A proline, its rigid ring set in a helix with a glycine as its next neighbor, marked the site studied on a DUF448 domain-containing protein from an Actinomycetes bacterium.

The target sequence was: MRTCIGCREREESPGLLRVALEGDRIVPDIHRRIPGRGAWIHVRAACEQAATRKRAWGRALRQQGSPDASAVQEFLSARV

The starting design, a helical minibinder of 68 residues, was: SAGARRAYRITRRKLHKTQAKIVRTAIKIYENRGNKRLVARLSRRLRRLRRIENRYLRILRRLKKIIA

In silico complex, binder last:
Amino acid sequence: MRTCIGCREREESPGLLRVALEGDRIVPDIHRRIPGRGAWIHVRAACEQAATRKRAWGRALRQQGSPDASAVQEFLSARV
Amino acid sequence: SAGARRAYRITRRKLHKTQAKIVRTAIKIYENRGNKRLVARLSRRLRRLRRIENRYLRILRRLKKIIA
């Protein structure tokens, strides 16, 4: 069970995308191979928008500043 | 009521299965983004899966109101 950082609902992991840091960028960890702290989110635009609005990306990954979330944002918002 | 709670549990399970399919389909689109015909096919599947997801979310909102 994992919590979506957008809507904060608990879900079984197969229904969530893991994201993680690769350097200073937040990337989709589609093979779950990136070591370190991860965060989990629904593949839905509303959850990405909520996470961005609440500045949850940096908090969830313990990264100071505003890490580059563009790869995750593109992944989550490109397929309506 | 017991009926509404059972319907809620069943619908949540169906929602979670649909969301797992959405994740896998989105990953396949990402992995195959150079293959335009396959992306188009997978995008149609993703749009269908999102319609199903949205229907379950609406049902769950109604059931939650009844149960609460």
């Amino acid at each position: 069970m994992r919590t979506c950082i957008g809507c904060r609902e608990r879900e079984e992991s197969p229904g969530l995308l893991r994201v993680a840091l690769e350097g200073d960028r937040i990337v989709p960890d589609i093979h779950r191979r990136i070591p370190g702290r991860g965060a989990w989110i629904h593949v839905r635009a509303a959850c990405e928008q909520a996470a961005t609005r609440k500045r949850a990306w940096g908090r969830a990954l313990r990264q100071q500043g505003s890490p580059d979330a563009s790869a995750v944002q593109e992944f989550l918002s490109a397929r309506v | 009521s017991a009926g509404a709670r059972r319907a809620y549990r069943i619908t949540r399970r169906k929602l979670h299965k649909t969301q797992a399919k959405i994740v896998r389909t989105a990953i396949k689109i990402y992995e195959n983004r150079g293959n335009k015909r396959l992306v188009a096919r997978l995008s149609r599947r993703l749009r269908r899966l999102r319609r199903i997801e949205n229907r379950y979310l609406r049902i769950l909102r109604r059931l939650k109101k009844i149960i609460a």

All structures came from models, and all effects on binding were computed from those structures rather than measured. Each candidate was made from, and compared with, the best design so far, called the reference.

## Candidate 1

Arg50Phe replaced an arginine in the binder's second helix that hydrogen-bonded to the backbone of target Val43 and lay against target Arg44. Predicted affinity decreased. The ring rested on Val43 but could not supply the hydrogen bond, a likely cause of the decline. Binder Ile29 and Leu46 also lost contact with target Arg79, and binder Arg12 lost its salt bridge to target Glu9.

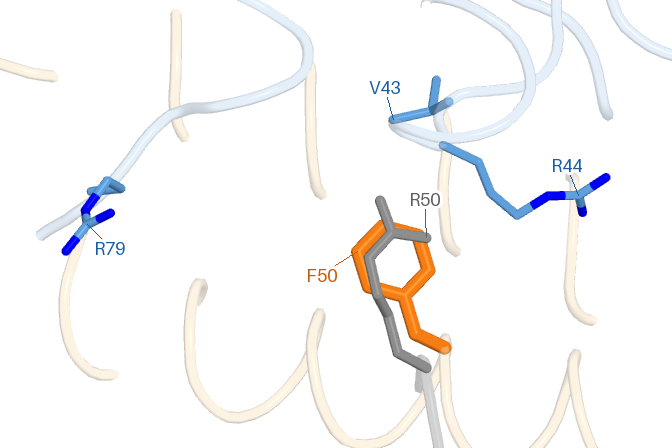
Arg50Phe is shown with the old side chain in gray, the new one in orange, and target Val43, Arg44 and Arg79 in blue. In every panel, a dashed line is a polar contact in that particular model; the discussion ignores those that don't recur across predictions.

## Candidate 2

Ala20Phe enlarged a residue in the binder's first helix that sat against the target's proline, Pro14. The edit was predicted to impair binding severely. No reliable binding arrangement emerged, possibly because an aromatic ring could not fit where a methyl group had.

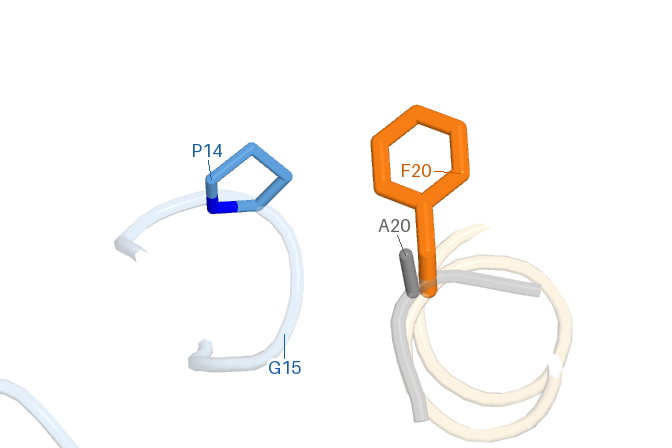
Ala20Phe is shown with target Pro14 and Gly15.

## Candidate 3

Ile22Ala shortened a first-helix side chain that leaned on target Val43. This candidate underperformed in silico. Its placement on the target was uncertain, but the loss of a hydrophobic contact between two branched side chains was a plausible explanation.

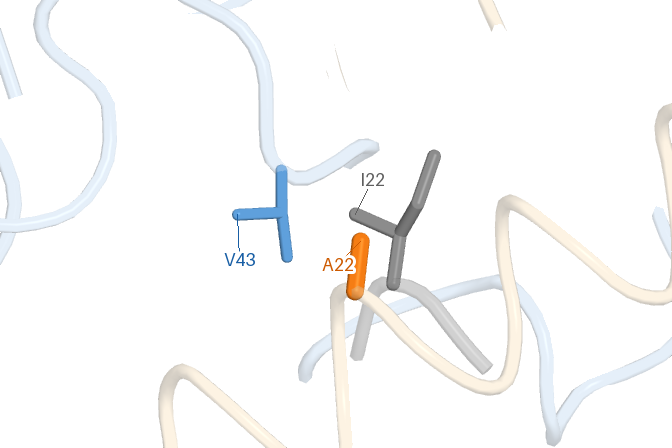
Ile22Ala appears beside target Val43.

## Candidate 4

Leu46Ile moved the branch point of a second-helix residue in contact with target Arg79. Predicted affinity was essentially unchanged, and the reference was retained. Isoleucine still met Arg79, as suited an isomer of similar bulk. The salt bridge from binder Arg12 to target Glu9 disappeared, which suggested that it contributed little.

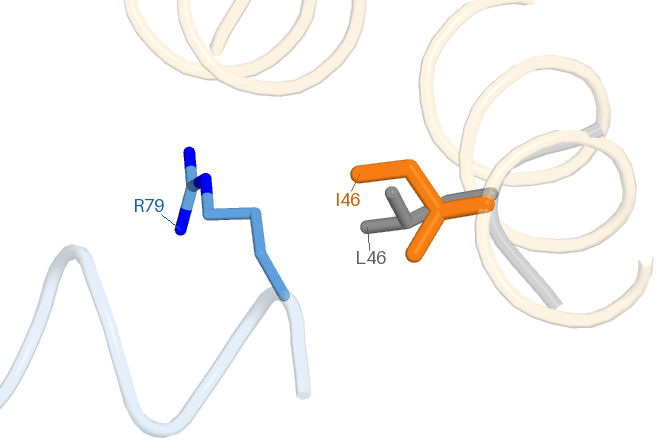
Leu46Ile is drawn with target Arg79.

## Candidate 5

Ala20Leu put a larger aliphatic group in place of the alanine facing target Pro14. It was computed to be strongly unfavorable. The binder could not be placed with confidence, hinting that the difficulty with phenylalanine had been bulk more than aromatic character.

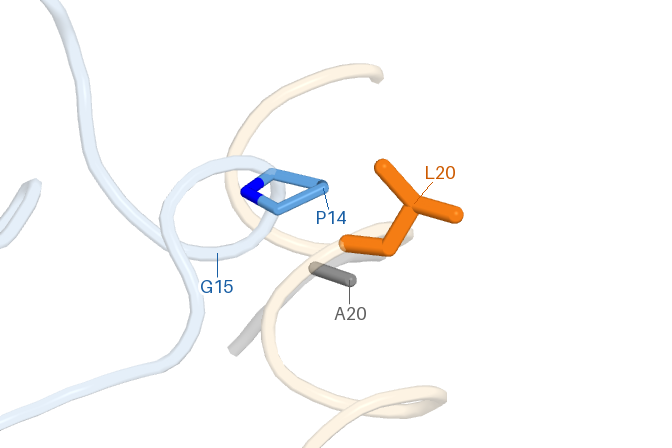
Target Pro14 and Gly15 accompany Ala20Leu.

## Candidate 6

Ala20Arg exchanged the same alanine on target Pro14 for a long, positively charged residue. Predicted affinity decreased sharply. Again no dependable complex was obtained, and the similar results for three different chemistries pointed to limited room beside the proline.

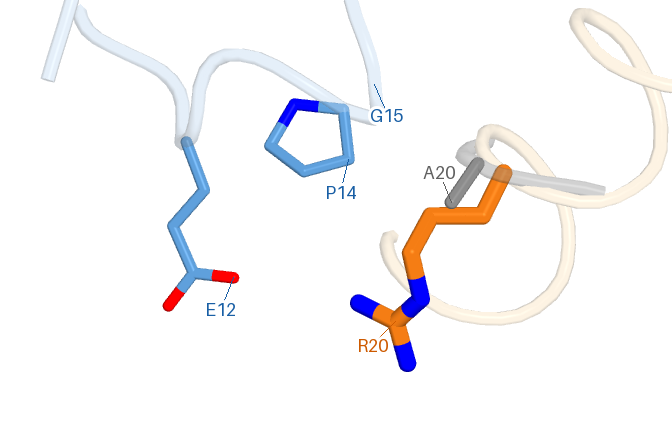
Ala20Arg is shown with target Glu12, Pro14 and Gly15.

## Candidate 7

Ile27Tyr introduced a phenol ring where the first helix touched target Ile30. The edit was predicted to destabilize the complex greatly. There was no trustworthy geometry to inspect, though crowding against Ile30 was one possible reason.

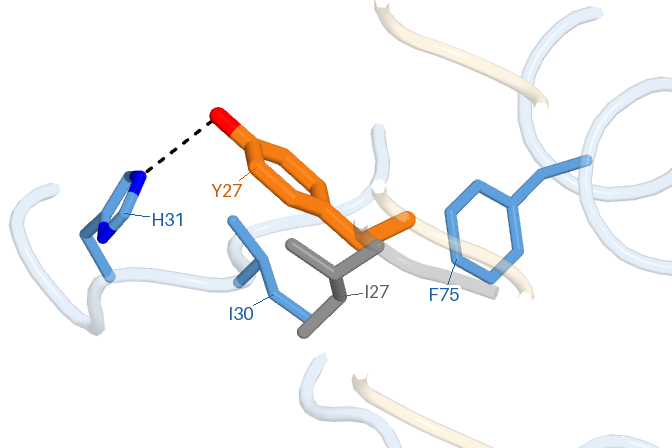
Ile27Tyr appears with target Ile30, His31 and Phe75.

## Candidate 8

Arg50Leu removed the arginine that bonded to the backbone of target Val43 and rested on target Arg44. The candidate underperformed the reference in silico. Leucine only grazed target Val43, Arg44 and Arg79, and binder Arg12 lost its bridge to target Glu9. As with phenylalanine, the missing hydrogen-bond donor probably mattered.

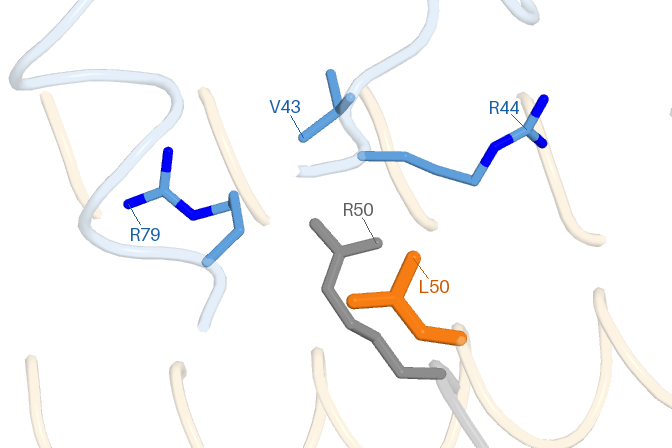
Arg50Leu is drawn with target Val43, Arg44 and Arg79.

## Candidate 9

Ile27Tyr, Tyr30Val and Arg50Tyr were combined. In the reference, binder Ile27 touched target Ile30, binder Tyr30 lay on target Ile30 and Phe75, and binder Arg50 engaged target Val43 and Arg44. The set was computed to be highly unfavorable, and it gave no credible binding mode. Ile27Tyr alone had already carried a large predicted penalty, so the other edits could not be judged.

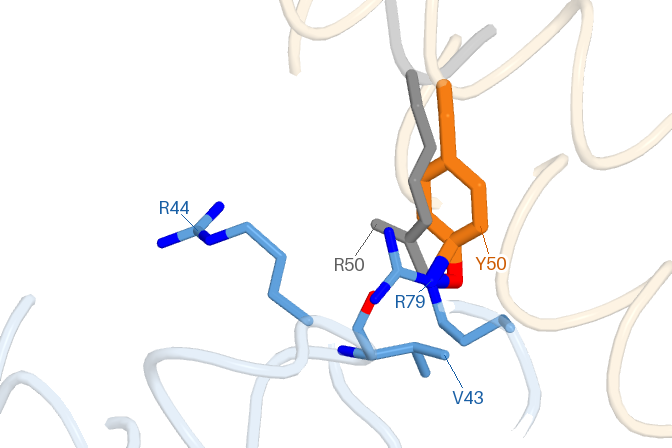
Arg50Tyr is shown with target Val43, Arg44 and Arg79.

## Candidate 10

Val23Phe enlarged a first-helix residue nestled against target Gly15 and Leu16. Predicted affinity decreased steeply, and the binder's position was left unresolved. Glycine has no side chain and lets a partner approach closely, so valine may already have filled the available space.

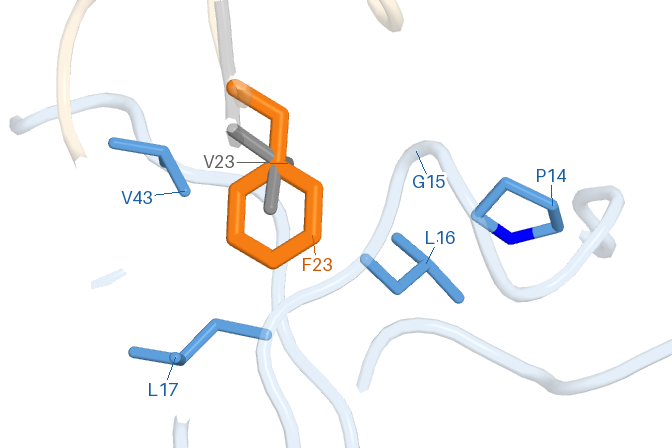
Val23Phe appears with target Pro14, Gly15, Leu16, Leu17 and Val43.

## Candidate 11

Ile27Ser substituted a small polar residue for the isoleucine on target Ile30. The edit was predicted to improve binding, and this candidate became the reference. Serine still touched Ile30, and binder Tyr30 gained a contact with target Pro28, although binder Arg50 no longer lay against target Arg44. Less bulk at position 27 may have let the nearby tyrosine settle more fully onto the target.

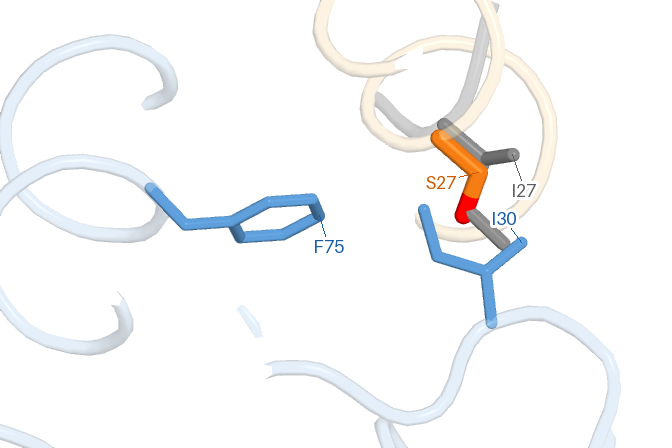
Ile27Ser is drawn with target Ile30 and Phe75.

## Candidate 12

Gln19Leu changed a first-helix glutamine that only brushed target Glu11, Pro14, Gly15, His42 and Arg44. The candidate outperformed the reference in silico, so Leu19 was carried forward with Ser27. Leucine fitted against target Glu11, Gly15 and His42. Binder His16 gained a hydrogen bond to target Glu12 and close contact with both Glu12 and Pro14, while binder Glu53 lost its packing against target Arg44. The nonpolar side chain probably filled a patch that glutamine had covered loosely.

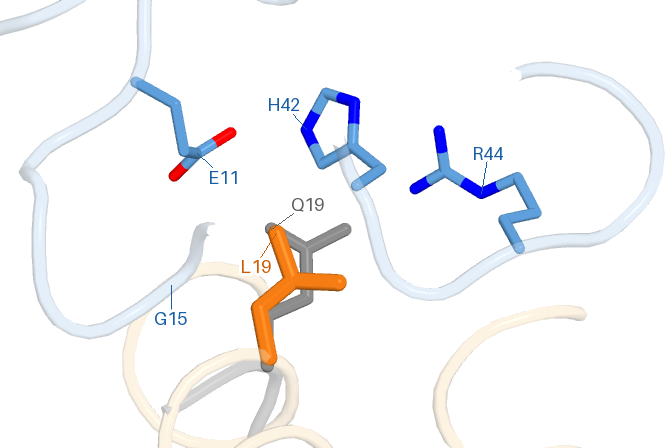
Gln19Leu is shown with target Glu11, Gly15, His42 and Arg44.

## Candidate 13

Arg12Tyr, Leu19Ala and Glu31Lys spanned the first helix. Binder Arg12 had bonded to the backbone of target Arg10 and formed a salt bridge with target Glu11. Binder Leu19 had covered target Glu11, Gly15 and His42, and binder Glu31 had touched target Ile30 and hydrogen-bonded to target His31. Together the edits were predicted to impair binding severely.

Tyrosine scarcely reached Arg10, alanine kept only Gly15, and lysine skimmed Ile30 and His31. Binder His16 traded packing against target Pro14 for Glu11. The combined loss of contacts likely explained the result, but no edit was isolated.

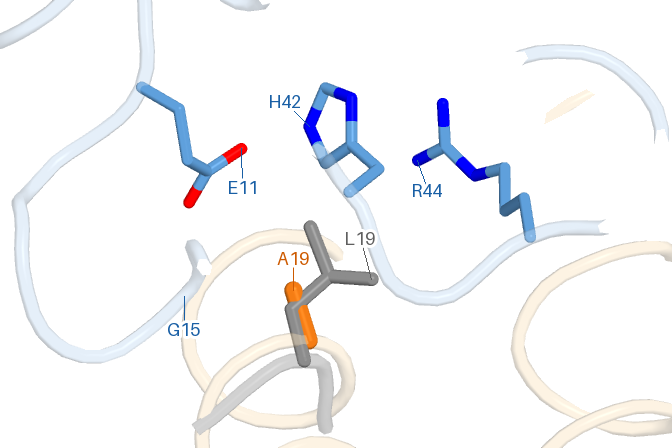
Leu19Ala appears with target Glu11, Gly15, His42 and Arg44.

## Candidate 14

Ala20Tyr, Arg47Glu and Glu53Leu were made together. Binder Ala20 had faced target Pro14, while in the binder's second helix Arg47 had no consistent partner and Glu53 formed a salt bridge with target Arg44. The candidate underperformed by a wide margin in silico. The binder was modelled in a different orientation, with Tyr20 on target His31 and Leu53 on target Arg25. Bulk at position 20 or the lost salt bridge could have displaced it, though the edits' effects were not separable.

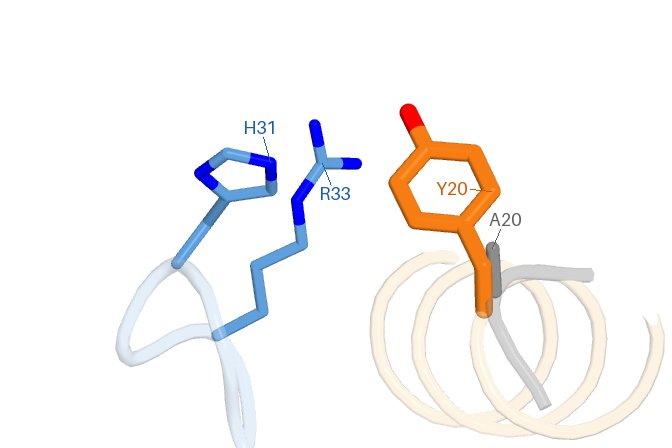
Ala20Tyr is shown with target His31 and Arg33, with the old binder superimposed on the new orientation.

## Candidate 15

His16Ser, Arg50Lys and Leu57Met involved both helices. Binder His16 had hydrogen-bonded to target Glu11 and Glu12 and rested on target Glu12 and Pro14. Binder Arg50 had bonded to the backbone of target Val43, and binder Leu57 had hardly reached target Arg44. The combination was predicted to stabilize the complex, and all three edits entered the reference.

Serine kept the bond to Glu11, lysine kept the bond to Val43, and methionine lay against Arg44. Methionine's longer reach may have helped while those polar links were preserved, but no single edit could be credited.

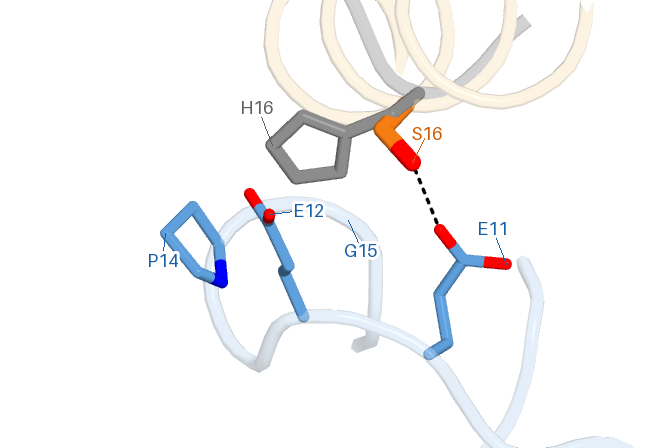
His16Ser is drawn with target Glu11, Glu12, Pro14 and Gly15.

## Candidate 16

Ala20Arg, Ser27Val and Glu31Gln altered the alanine on target Pro14, the serine on target Ile30, and the glutamate that met target Ile30 and His31. Predicted affinity decreased. This time arginine was accommodated against Pro14 and formed a salt bridge with target Glu12. Valine and glutamine kept their predecessors' contacts, and binder Ser16 switched its hydrogen bond from target Glu11 to Glu12. These contacts did not explain the decline, although added bulk at positions 20 and 27 fitted earlier trends.

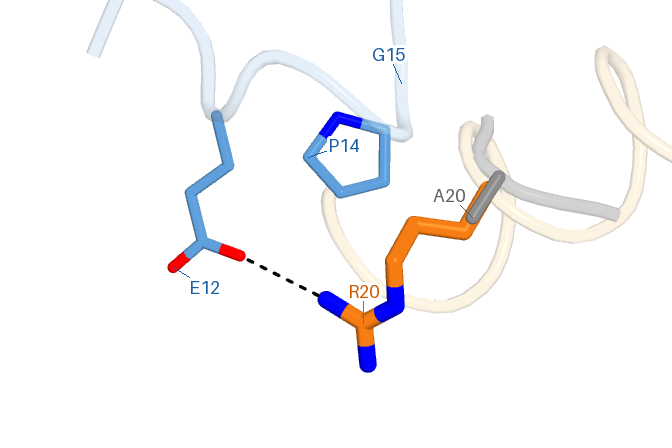
Ala20Arg appears with target Glu12, Pro14 and Gly15.

## Candidate 17

Ser27Ile, Lys50Asn and Met57Leu replaced residues that, respectively, touched target Ile30, bonded to the backbone of target Val43 and lay on target Arg44. The set was computed to be unfavorable. Isoleucine contacted target Ile30 and Phe75, but asparagine lost the backbone bond and merely grazed target Arg79. Leucine made only glancing contact with Arg44, and binder Glu31 lost its bond to target His31. Any of these changes might have contributed.

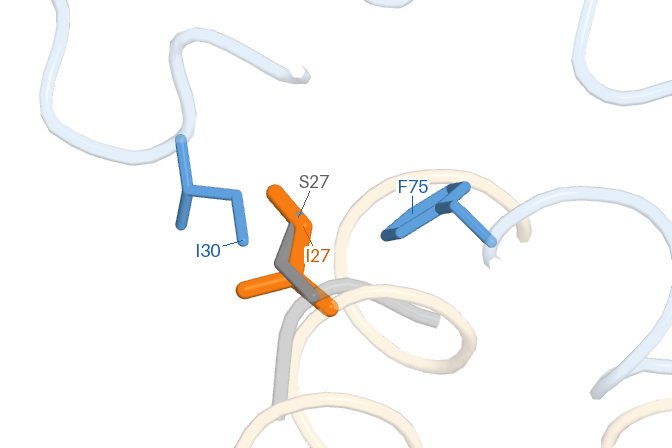
Ser27Ile is shown with target Ile30 and Phe75.

## The resulting design

Candidate 15 was the best design overall. It carried His16Ser, Gln19Leu, Ile27Ser, Arg50Lys and Leu57Met, far outperformed the starting design in silico, and had a confidently predicted interface.

Its sequence was: SAGARRAYRITRRKLSKTLAKIVRTASKIYENRGNKRLVARLSRRLRRLKRIENRYMRILRRLKKIIA

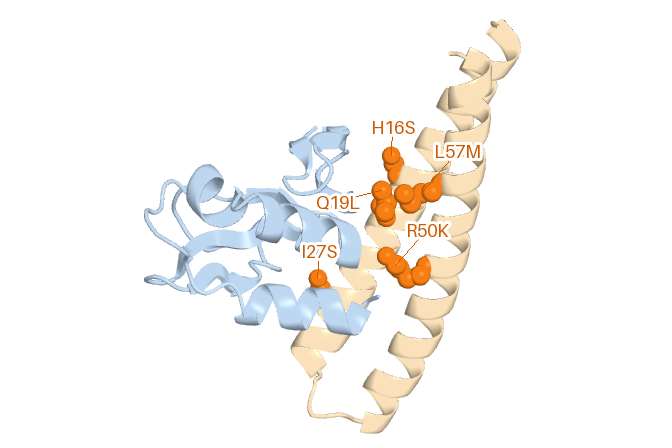
The whole final complex is shown with the target in pale blue, the binder in pale orange, and the side chains that differ from the start as orange spheres.

The predictions favored a closely fitted first helix, with leucine at binder position 19 against target Glu11, Gly15 and His42, and isoleucine at 22 on target Val43. Compact residues were preferred nearby: alanine at 20 on target Pro14, valine at 23 over target Gly15 and Leu16, and serine at 27 beside target Ile30. Binder Tyr30 covered target Pro28, Ile30 and Phe75, while binder Arg12, Ser16 and Glu31 supplied polar links at either end, although none of these four positions was edited alone.

On the second helix, the predictions favored a long, positively charged donor at position 50, lysine or arginine, that could reach the backbone of target Val43. Leucine and isoleucine served about equally at 46 against target Arg79. Binder Glu53 and Met57 engaged target Arg44, with support only from combined edits. The changes to avoid, by these predictions, were trimming position 22, losing the hydrogen bond at 50 and, above all, placing bulky side chains at 20, 23 or 27.